# Mutational analysis of a minibinder against ribosomal protein bS16

The bacterial small ribosomal subunit protein bS16 posed a problem of mixed chemistry. Its surface interspersed arginines and lysines with aromatic and aliphatic side chains, so a binder had to accommodate charged and nonpolar groups side by side. Mutations were made in a 79-residue minibinder, and each variant was compared with the baseline, the best design up to that point. All structures were computer models, and their effects on binding were predicted rather than measured.

Target sequence: MTVIRLTRMGRKKRPFYRIAVTDSRKRRDGGWIELIGYYNPMTKELQVDNERVDYWVGVGAQLSDRVKKITGR

Starting binder sequence: QSQIEILIELVEAFVNGDDFVYGEEGEEEEEEEEGDYSHETIFEDFREMGEFLARRDGEDTTEFFRVLDRAEEILRRRQ

Predicted complex (target, then binder):
């Protein structure tokens, strides 16, 4: 199952998130398909490639709860 | 503060063995965890992030890639 979720990359108290298309939890490691954006909660900067989101959602991908919240979808 | 500058700080934190956290949301029940990610995987992710930012016109990623190349060399020598 394809899920658009956050991947954490940051410091313990200053997270930085990548928004990535992944295959559910089947892949143990290095298992993301496409990077489609980022979200920095410290600066509130959000960038997302909406065309890629629309594509993946159109083919059945799910958004994680966190991704729904930050993108307003 | 640009996101490129923030990413440079994160590369430096990673290389210096400082406060750096890497993982996937919800991979373990509770918590962000470092997992058993190789340095190569983490560098690949940094590079893909830089490429993403470069494609979005108006981002100058020259310094980021230079820092990333240097960091990768440093870690290679420490093996």
């Amino acid at each position: 199952m394809t899920v658009i979720r956050l991947t954490r990359m940051g410091r313990k108290k200053r997270p930085f998130y990548r928004i990535a298309v992944t295959d559910s939890r089947k892949r143990r490691d290095g298992g993301w398909i496409e990077l489609i954006g980022y979200y920095n909660p410290m600066t509130k900067e959000l960038q997302v490639d909406n065309e890629r989101v629309d594509y993946w959602v159109g083919v059945g991908a799910q958004l994680s709860d966190r991704v729904k919240k930050i993108t307003g979808r | 503060q640009s996101q490129i500058e923030i990413l440079i700080e994160l590369v430096e934190a990673f290389v210096n063995g400082d406060d750096f956290v890497y993982g996937e949301e919800g991979e373990e029940e509770e918590e962000e965890e470092e997992g058993d990610y190789s340095h190569e995987t983490i560098f690949e992710d940094f590079r893909e992030m830089g490429e993403f930012l470069a494609r979005r016109d108006g981002e100058d990623t020259t310094e980021f890639f230079r820092v990333l190349d240097r960091a990768e060399e440093i870690l290679r020598r420490r093996q």

## p.Leu10Tyr/p.Phe20Asp/p.Val21Asn

Binder Leu10, in the first helix, rested against target Gly10 and Phe16. In the binder's strand, Phe20 contacted target Met9, while Val21 met target Arg8 and Lys12 and shared a backbone hydrogen bond with Gly10.

With p.Leu10Tyr/p.Phe20Asp/p.Val21Asn, the binder was predicted to grip the target far less well. No reliable bound arrangement emerged. Adding polarity at these neighboring nonpolar contacts was a plausible cause, although the mutations could not be separated.

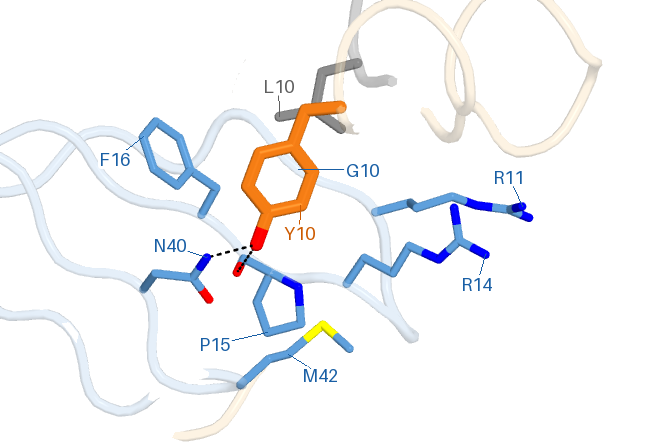
The p.Leu10Tyr site is shown with the old side chain in gray, the new one in orange and target residues, including Gly10 and Phe16, in blue. These views use one predicted model apiece and draw its polar contacts as dashes; a bond that most other predictions lack is treated as absent in the text.

## p.Glu48Asp/p.Phe52Trp

In the binder's second helix, Glu48 lay against target Trp32, and Phe52 covered target Leu35, Ile36, Gly37 and Tyr38.

Introducing p.Glu48Asp/p.Phe52Trp was predicted to leave binding about the same, and the baseline was kept. Binder Trp52 also reached target Gln47, whereas the shorter Asp48 left Trp32 and only grazed target Arg18 and Leu35. A gain and a loss may have canceled.

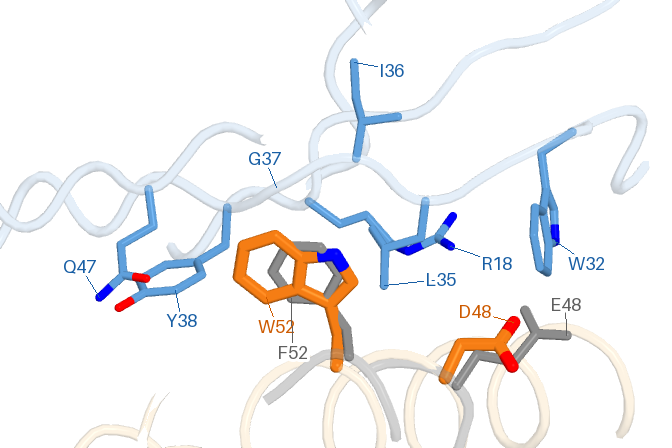
The p.Glu48Asp/p.Phe52Trp sites are shown with target Trp32, Leu35, Tyr38 and Gln47.

## p.Glu9Tyr/p.Glu48Phe

Binder Glu9, in the first helix, formed a salt bridge with target Arg14, and binder Glu48 contacted target Trp32.

Predicted engagement of the target by the p.Glu9Tyr/p.Glu48Phe variant waned sharply, and the binder could not be placed with confidence. Replacing two acids with bulky rings may have weakened charge complementarity to this basic surface.

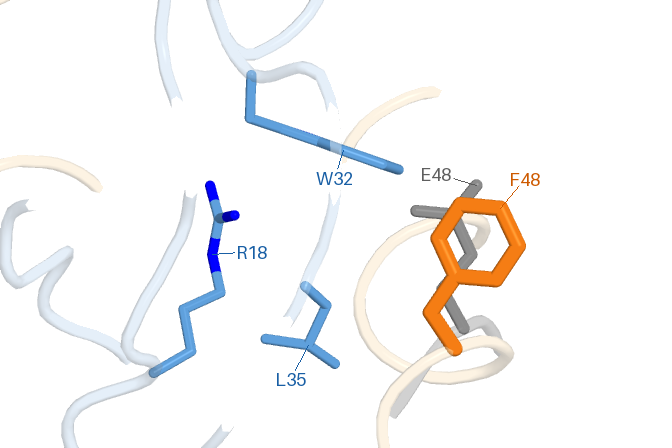
The p.Glu48Phe site is shown with target Arg18, Trp32 and Leu35.

## p.Glu9Tyr/p.Phe46Tyr

Binder Glu9 paired with target Arg14, while binder Phe46, in the second helix, leaned on target Met9.

When p.Glu9Tyr/p.Phe46Tyr was modeled, it appeared to impair binding. Binder Tyr9 traded the salt bridge for a hydrogen bond to target Arg11, and Tyr46 stayed on Met9. Despite new contacts elsewhere, binder Gln3 lost its hydrogen bond to target Thr43. The missing charge or the hydroxyl added near methionine could have been responsible.

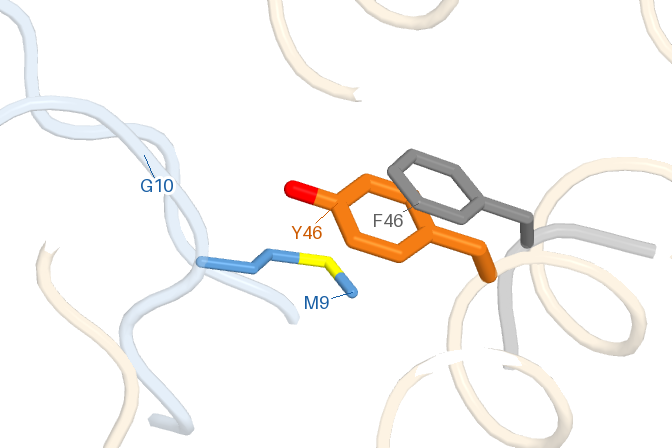
The p.Phe46Tyr site is shown with target Met9 and Gly10.

## p.Ile6Gln/p.Tyr22Asp/p.Arg56Asn

Binder Ile6, in the first helix, brushed target Asn40 and Thr43. The binder's strand residue Tyr22 contacted target Met9, and its second-helix Arg56 hydrogen-bonded to target Gln47.

The p.Ile6Gln/p.Tyr22Asp/p.Arg56Asn combination made predicted binding much weaker, leaving no dependable model of the complex. A carboxylate would be a poor substitute for a ring beside Met9, but either other mutation may have contributed.

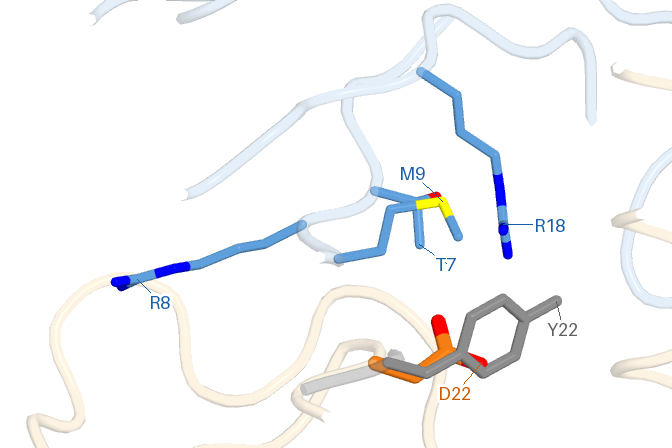
The p.Tyr22Asp site is shown with target Thr7, Arg8, Met9 and Arg18.

## p.Leu7Phe/p.Arg56Ala

Binder Leu7, in the first helix, touched target Phe16, and binder Arg56 hydrogen-bonded to target Gln47.

With p.Leu7Phe/p.Arg56Ala, the binder was expected to hold the target less well. Binder Phe7 still met Phe16, but Ala56 scarcely reached Gln47, and binder Gln3 lost its hydrogen bonds to target Asn40 and Thr43. The larger ring may have displaced the helix, or the lost arginine may have mattered.

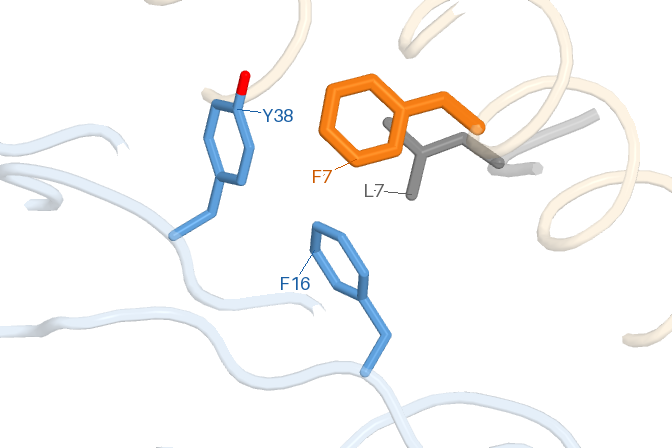
The p.Leu7Phe site is shown with target Phe16 and Tyr38.

## p.Gln3Pro/p.Phe46Leu

Near the start of the first helix, binder Gln3 contacted target Tyr38 and Glu45 and hydrogen-bonded to Asn40 and Thr43. Binder Phe46 lay on target Met9.

Introducing p.Gln3Pro/p.Phe46Leu left predicted binding essentially intact, and the baseline stood. Binder Pro3 retained only Tyr38, while Leu46 preserved the Met9 contact. Binder Ile6 replaced Leu7 against target Phe16, and binder Glu9 gained a salt bridge with target Arg11. These adjustments may have offset the lost hydrogen bonds.

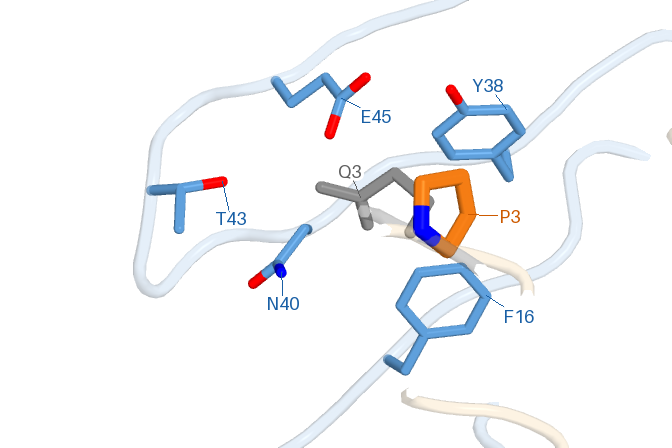
The p.Gln3Pro site is shown with target Tyr38, Asn40, Thr43 and Glu45.

## p.Asp36Arg/p.Phe52Trp

Binder Asp36, in the long loop, made a glancing contact with target Asp29. Binder Phe52 covered the target strand from Leu35 to Tyr38.

Predicted engagement by the p.Asp36Arg/p.Phe52Trp variant intensified, and it became the baseline. Binder Trp52 again extended to target Gln47, Arg36 found no stable partner, and binder Asp45 gained a hydrogen bond to target Arg18 involving the backbone. The broader ring and the removal of an acid near Asp29 might both have helped, but neither was tested alone.

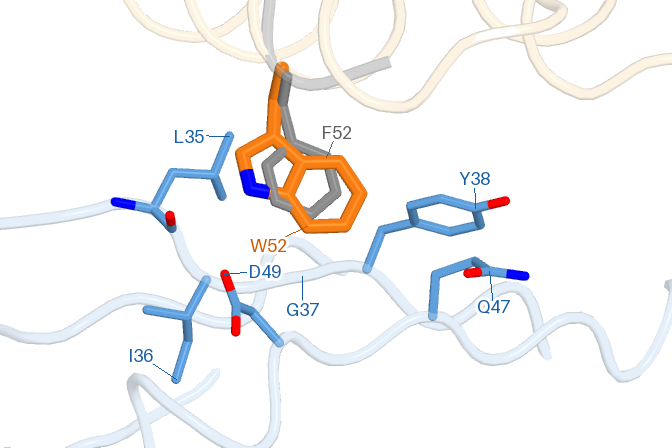
The p.Phe52Trp site is shown with target Leu35 to Tyr38 and Gln47.

## p.Glu33Tyr/p.Asp45Ala

The binder's loop residue Glu33 had no lasting target contact. Its second-helix Asp45 engaged target Arg18 through a salt bridge, close contact and the backbone hydrogen bond.

In the model, p.Glu33Tyr/p.Asp45Ala appeared to enhance binding, and both mutations were carried forward. Binder Tyr33 also lacked a steady partner. Ala45 gave up the salt bridge but otherwise stayed engaged with Arg18 and added target Trp32, as did binder Glu44. A small nonpolar group may have fitted better beside the indole, although contacts also shifted elsewhere and a contribution from Tyr33 was not excluded.

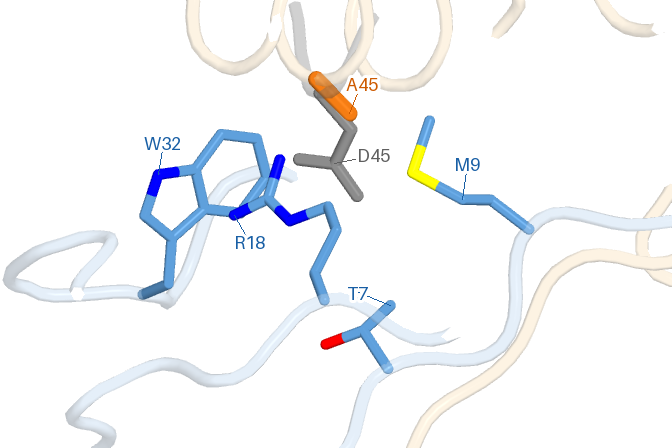
The p.Asp45Ala site is shown with target Met9, Arg18 and Trp32.

## p.Phe20His

Phe20, in the binder's strand, lay against target Met9.

The p.Phe20His mutation made predicted binding weaker and was discarded. Binder His20 left Met9 and only skimmed target Gly10, and binder Ala45 lost its hydrogen bond to target Arg18. This isolated change suggested that the smaller, more polar imidazole could not replace a phenyl ring against methionine.

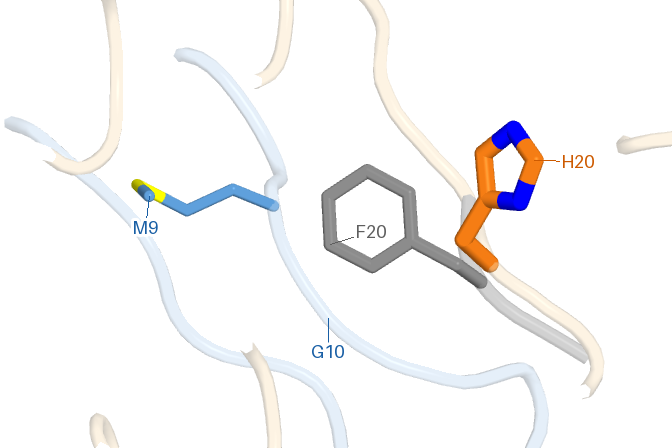
The p.Phe20His site is shown with target Met9 and Gly10.

## p.Gly23Val/p.Ala45Pro

Gly23, in the binder's strand, paired backbone to backbone with target Arg8. Binder Ala45 hydrogen-bonded to target Arg18 and sat against Arg18 and Trp32.

With p.Gly23Val/p.Ala45Pro, the predicted grip was far poorer, and no trustworthy docked structure resulted. Valine could have crowded the strand pairing, and proline, which lacks an amide hydrogen, could have distorted the second helix.

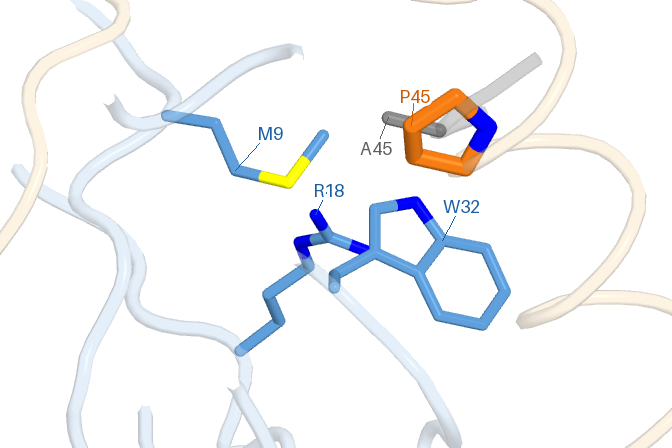
The p.Ala45Pro site is shown with target Met9, Arg18 and Trp32.

## p.Asp19Glu

Just before the binder's strand, Asp19 contacted target Arg11 and Lys12, forming a salt bridge with the former and a backbone hydrogen bond with the latter.

Introducing p.Asp19Glu was predicted to leave binding much as it was, and it was not adopted. Binder Glu19 kept only the backbone bond, while binder Ala13 gained contact with Arg11 and Trp52 hydrogen-bonded to the backbone of target Leu35. The salt bridge therefore seemed dispensable or readily compensated.

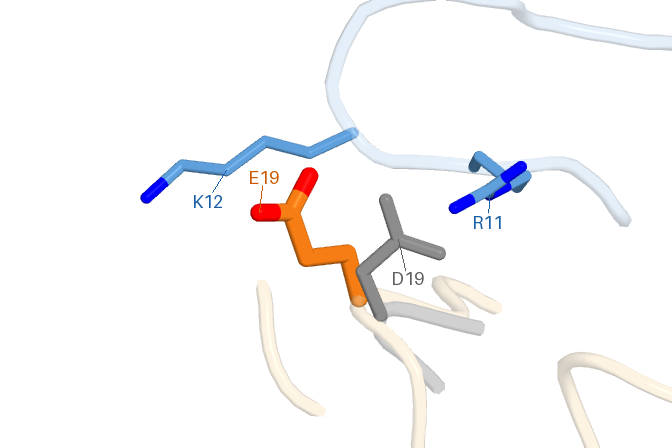
The p.Asp19Glu site is shown with target Arg11 and Lys12.

## p.Leu10Ile

Binder Leu10 now rested against target Gly10, Arg11 and Phe16.

Computed engagement by the p.Leu10Ile variant strengthened, making it the new baseline. Binder Ile10 had the same partners, Ala13 gained contact with target Arg11, and binder Ser38 lost a hydrogen bond to target Asp29. The branched isomer may have fitted more closely, but the contacts did not explain the gain, since the Ala13 contact had also appeared in unimproved variants.

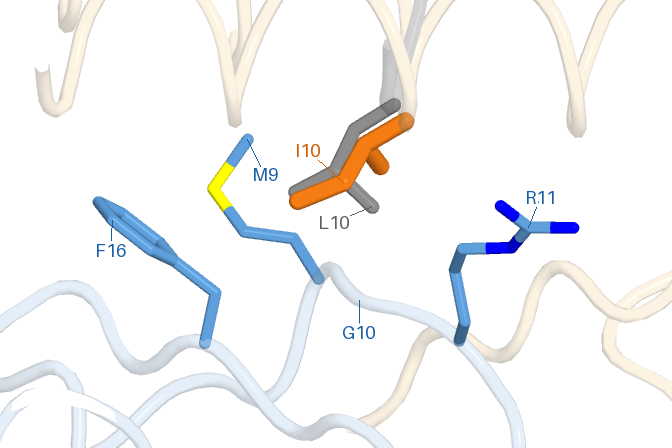
The p.Leu10Ile site is shown with target Gly10, Arg11 and Phe16.

## p.Asp57Gln

Asp57, late in the binder's second helix, had no consistent target partner.

As modeled, p.Asp57Gln appeared to leave binding largely unaffected, and the baseline was retained. Binder Gln57 reached target Gln47, while binder Arg56 exchanged its hydrogen bond with Gln47 for a salt bridge with target Asp49. This looked like a roughly even trade.

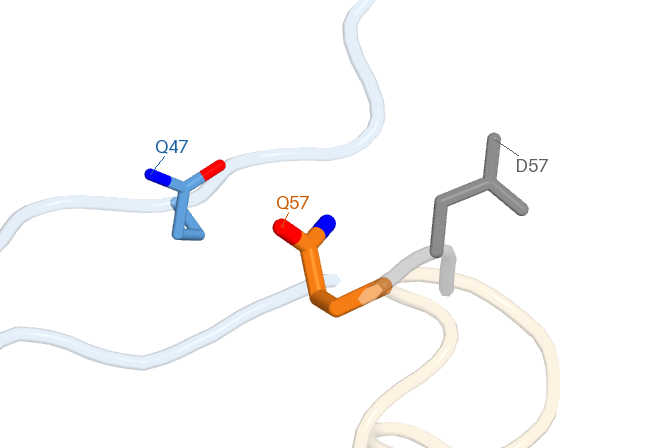
The p.Asp57Gln site is shown with target Gln47.

## p.Glu44Arg/p.Glu48Asp/p.Asp57Gln

Binder Glu44 and Glu48, a helical turn apart, both contacted target Trp32. Glu48 also hydrogen-bonded to it and formed a salt bridge with target Arg18. Binder Asp57 remained unpaired.

The p.Glu44Arg/p.Glu48Asp/p.Asp57Gln combination made predicted binding stronger and became the baseline. Binder Arg44 lay on Trp32, while Asp48 kept the hydrogen bond, lost the salt bridge and added target Leu35. Binder Gln57 and Arg56 rearranged as before. Because p.Asp57Gln alone had been neutral, the gain probably involved positions 44 and 48, perhaps through a cation–π interaction between arginine and the indole.

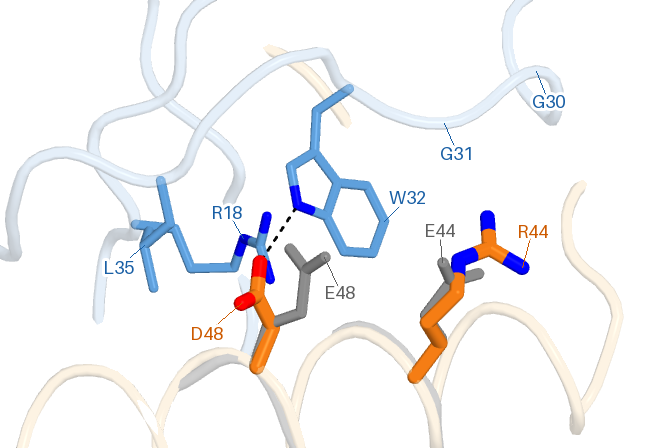
The p.Glu44Arg/p.Glu48Asp sites are shown with target Arg18, Trp32 and Leu35.

## p.Arg36Ala/p.Phe46His

Binder Arg36 now lay against target Arg28 despite their like charges, and binder Phe46 contacted target Met9.

With p.Arg36Ala/p.Phe46His, the binder was predicted to grip much more weakly, and both mutations were rejected. Binder Ala36 hardly reached Arg28. His46 still touched Met9, but binder Phe20 lost that contact and Val21 lost target Arg11. Polarity beside Met9 may have unsettled the nonpolar cluster, consistent with the earlier tyrosine and leucine variants, although losing Arg36 could also have mattered.

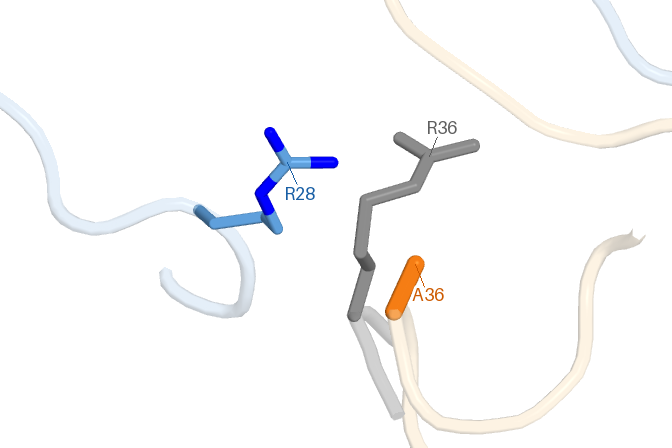
The p.Arg36Ala site is shown with target Arg28.

## The final design and the target's preferences

The best design carried p.Leu10Ile/p.Glu33Tyr/p.Asp36Arg/p.Glu44Arg/p.Asp45Ala/p.Glu48Asp/p.Phe52Trp/p.Asp57Gln. It had a confidently modeled interface and was predicted to bind far better than the starting design.

Final binder sequence: QSQIEILIEIVEAFVNGDDFVYGEEGEEEEEEYEGRYSHETIFRAFRDMGEWLARRQGEDTTEFFRVLDRAEEILRRRQ

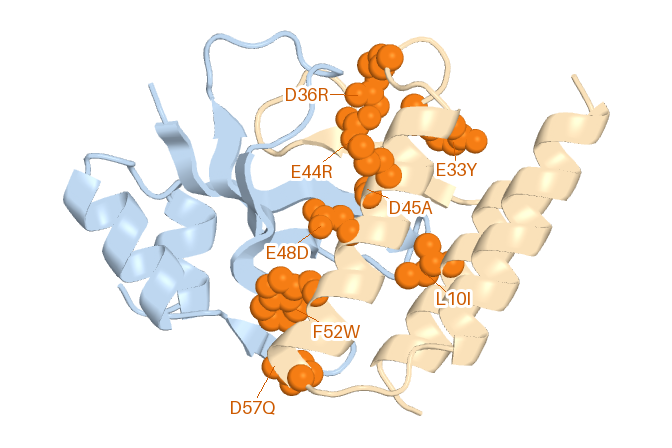
The final complex is shown with the target in pale blue, the binder in pale orange and side chains that differ from the start as orange spheres.

The predictions favored a binder strand paired through Val21 and Gly23 with the backbone of target Gly10 and Arg8. They favored nonpolar cover for target Met9 from binder Phe20, Tyr22 and Phe46, with leucine apparently tolerated at 46. Against target Phe16, they favored aliphatic side chains at binder positions 7 and 10, with isoleucine preferred to leucine at 10.

On evidence from combined mutations, they favored binder Arg44, Ala45 and Asp48 around target Trp32, and a broad ring, Trp52, across target Leu35 to Tyr38. Binder Glu9 remained paired with target Arg14, but salt bridges from binder positions 19, 45 and 48 appeared expendable.

The predictions disfavored histidine at binder position 20. Less conclusively, they argued against other added polarity near target Met9, tyrosine at binder position 9, shortening binder Arg56, and valine at 23 together with proline at 45.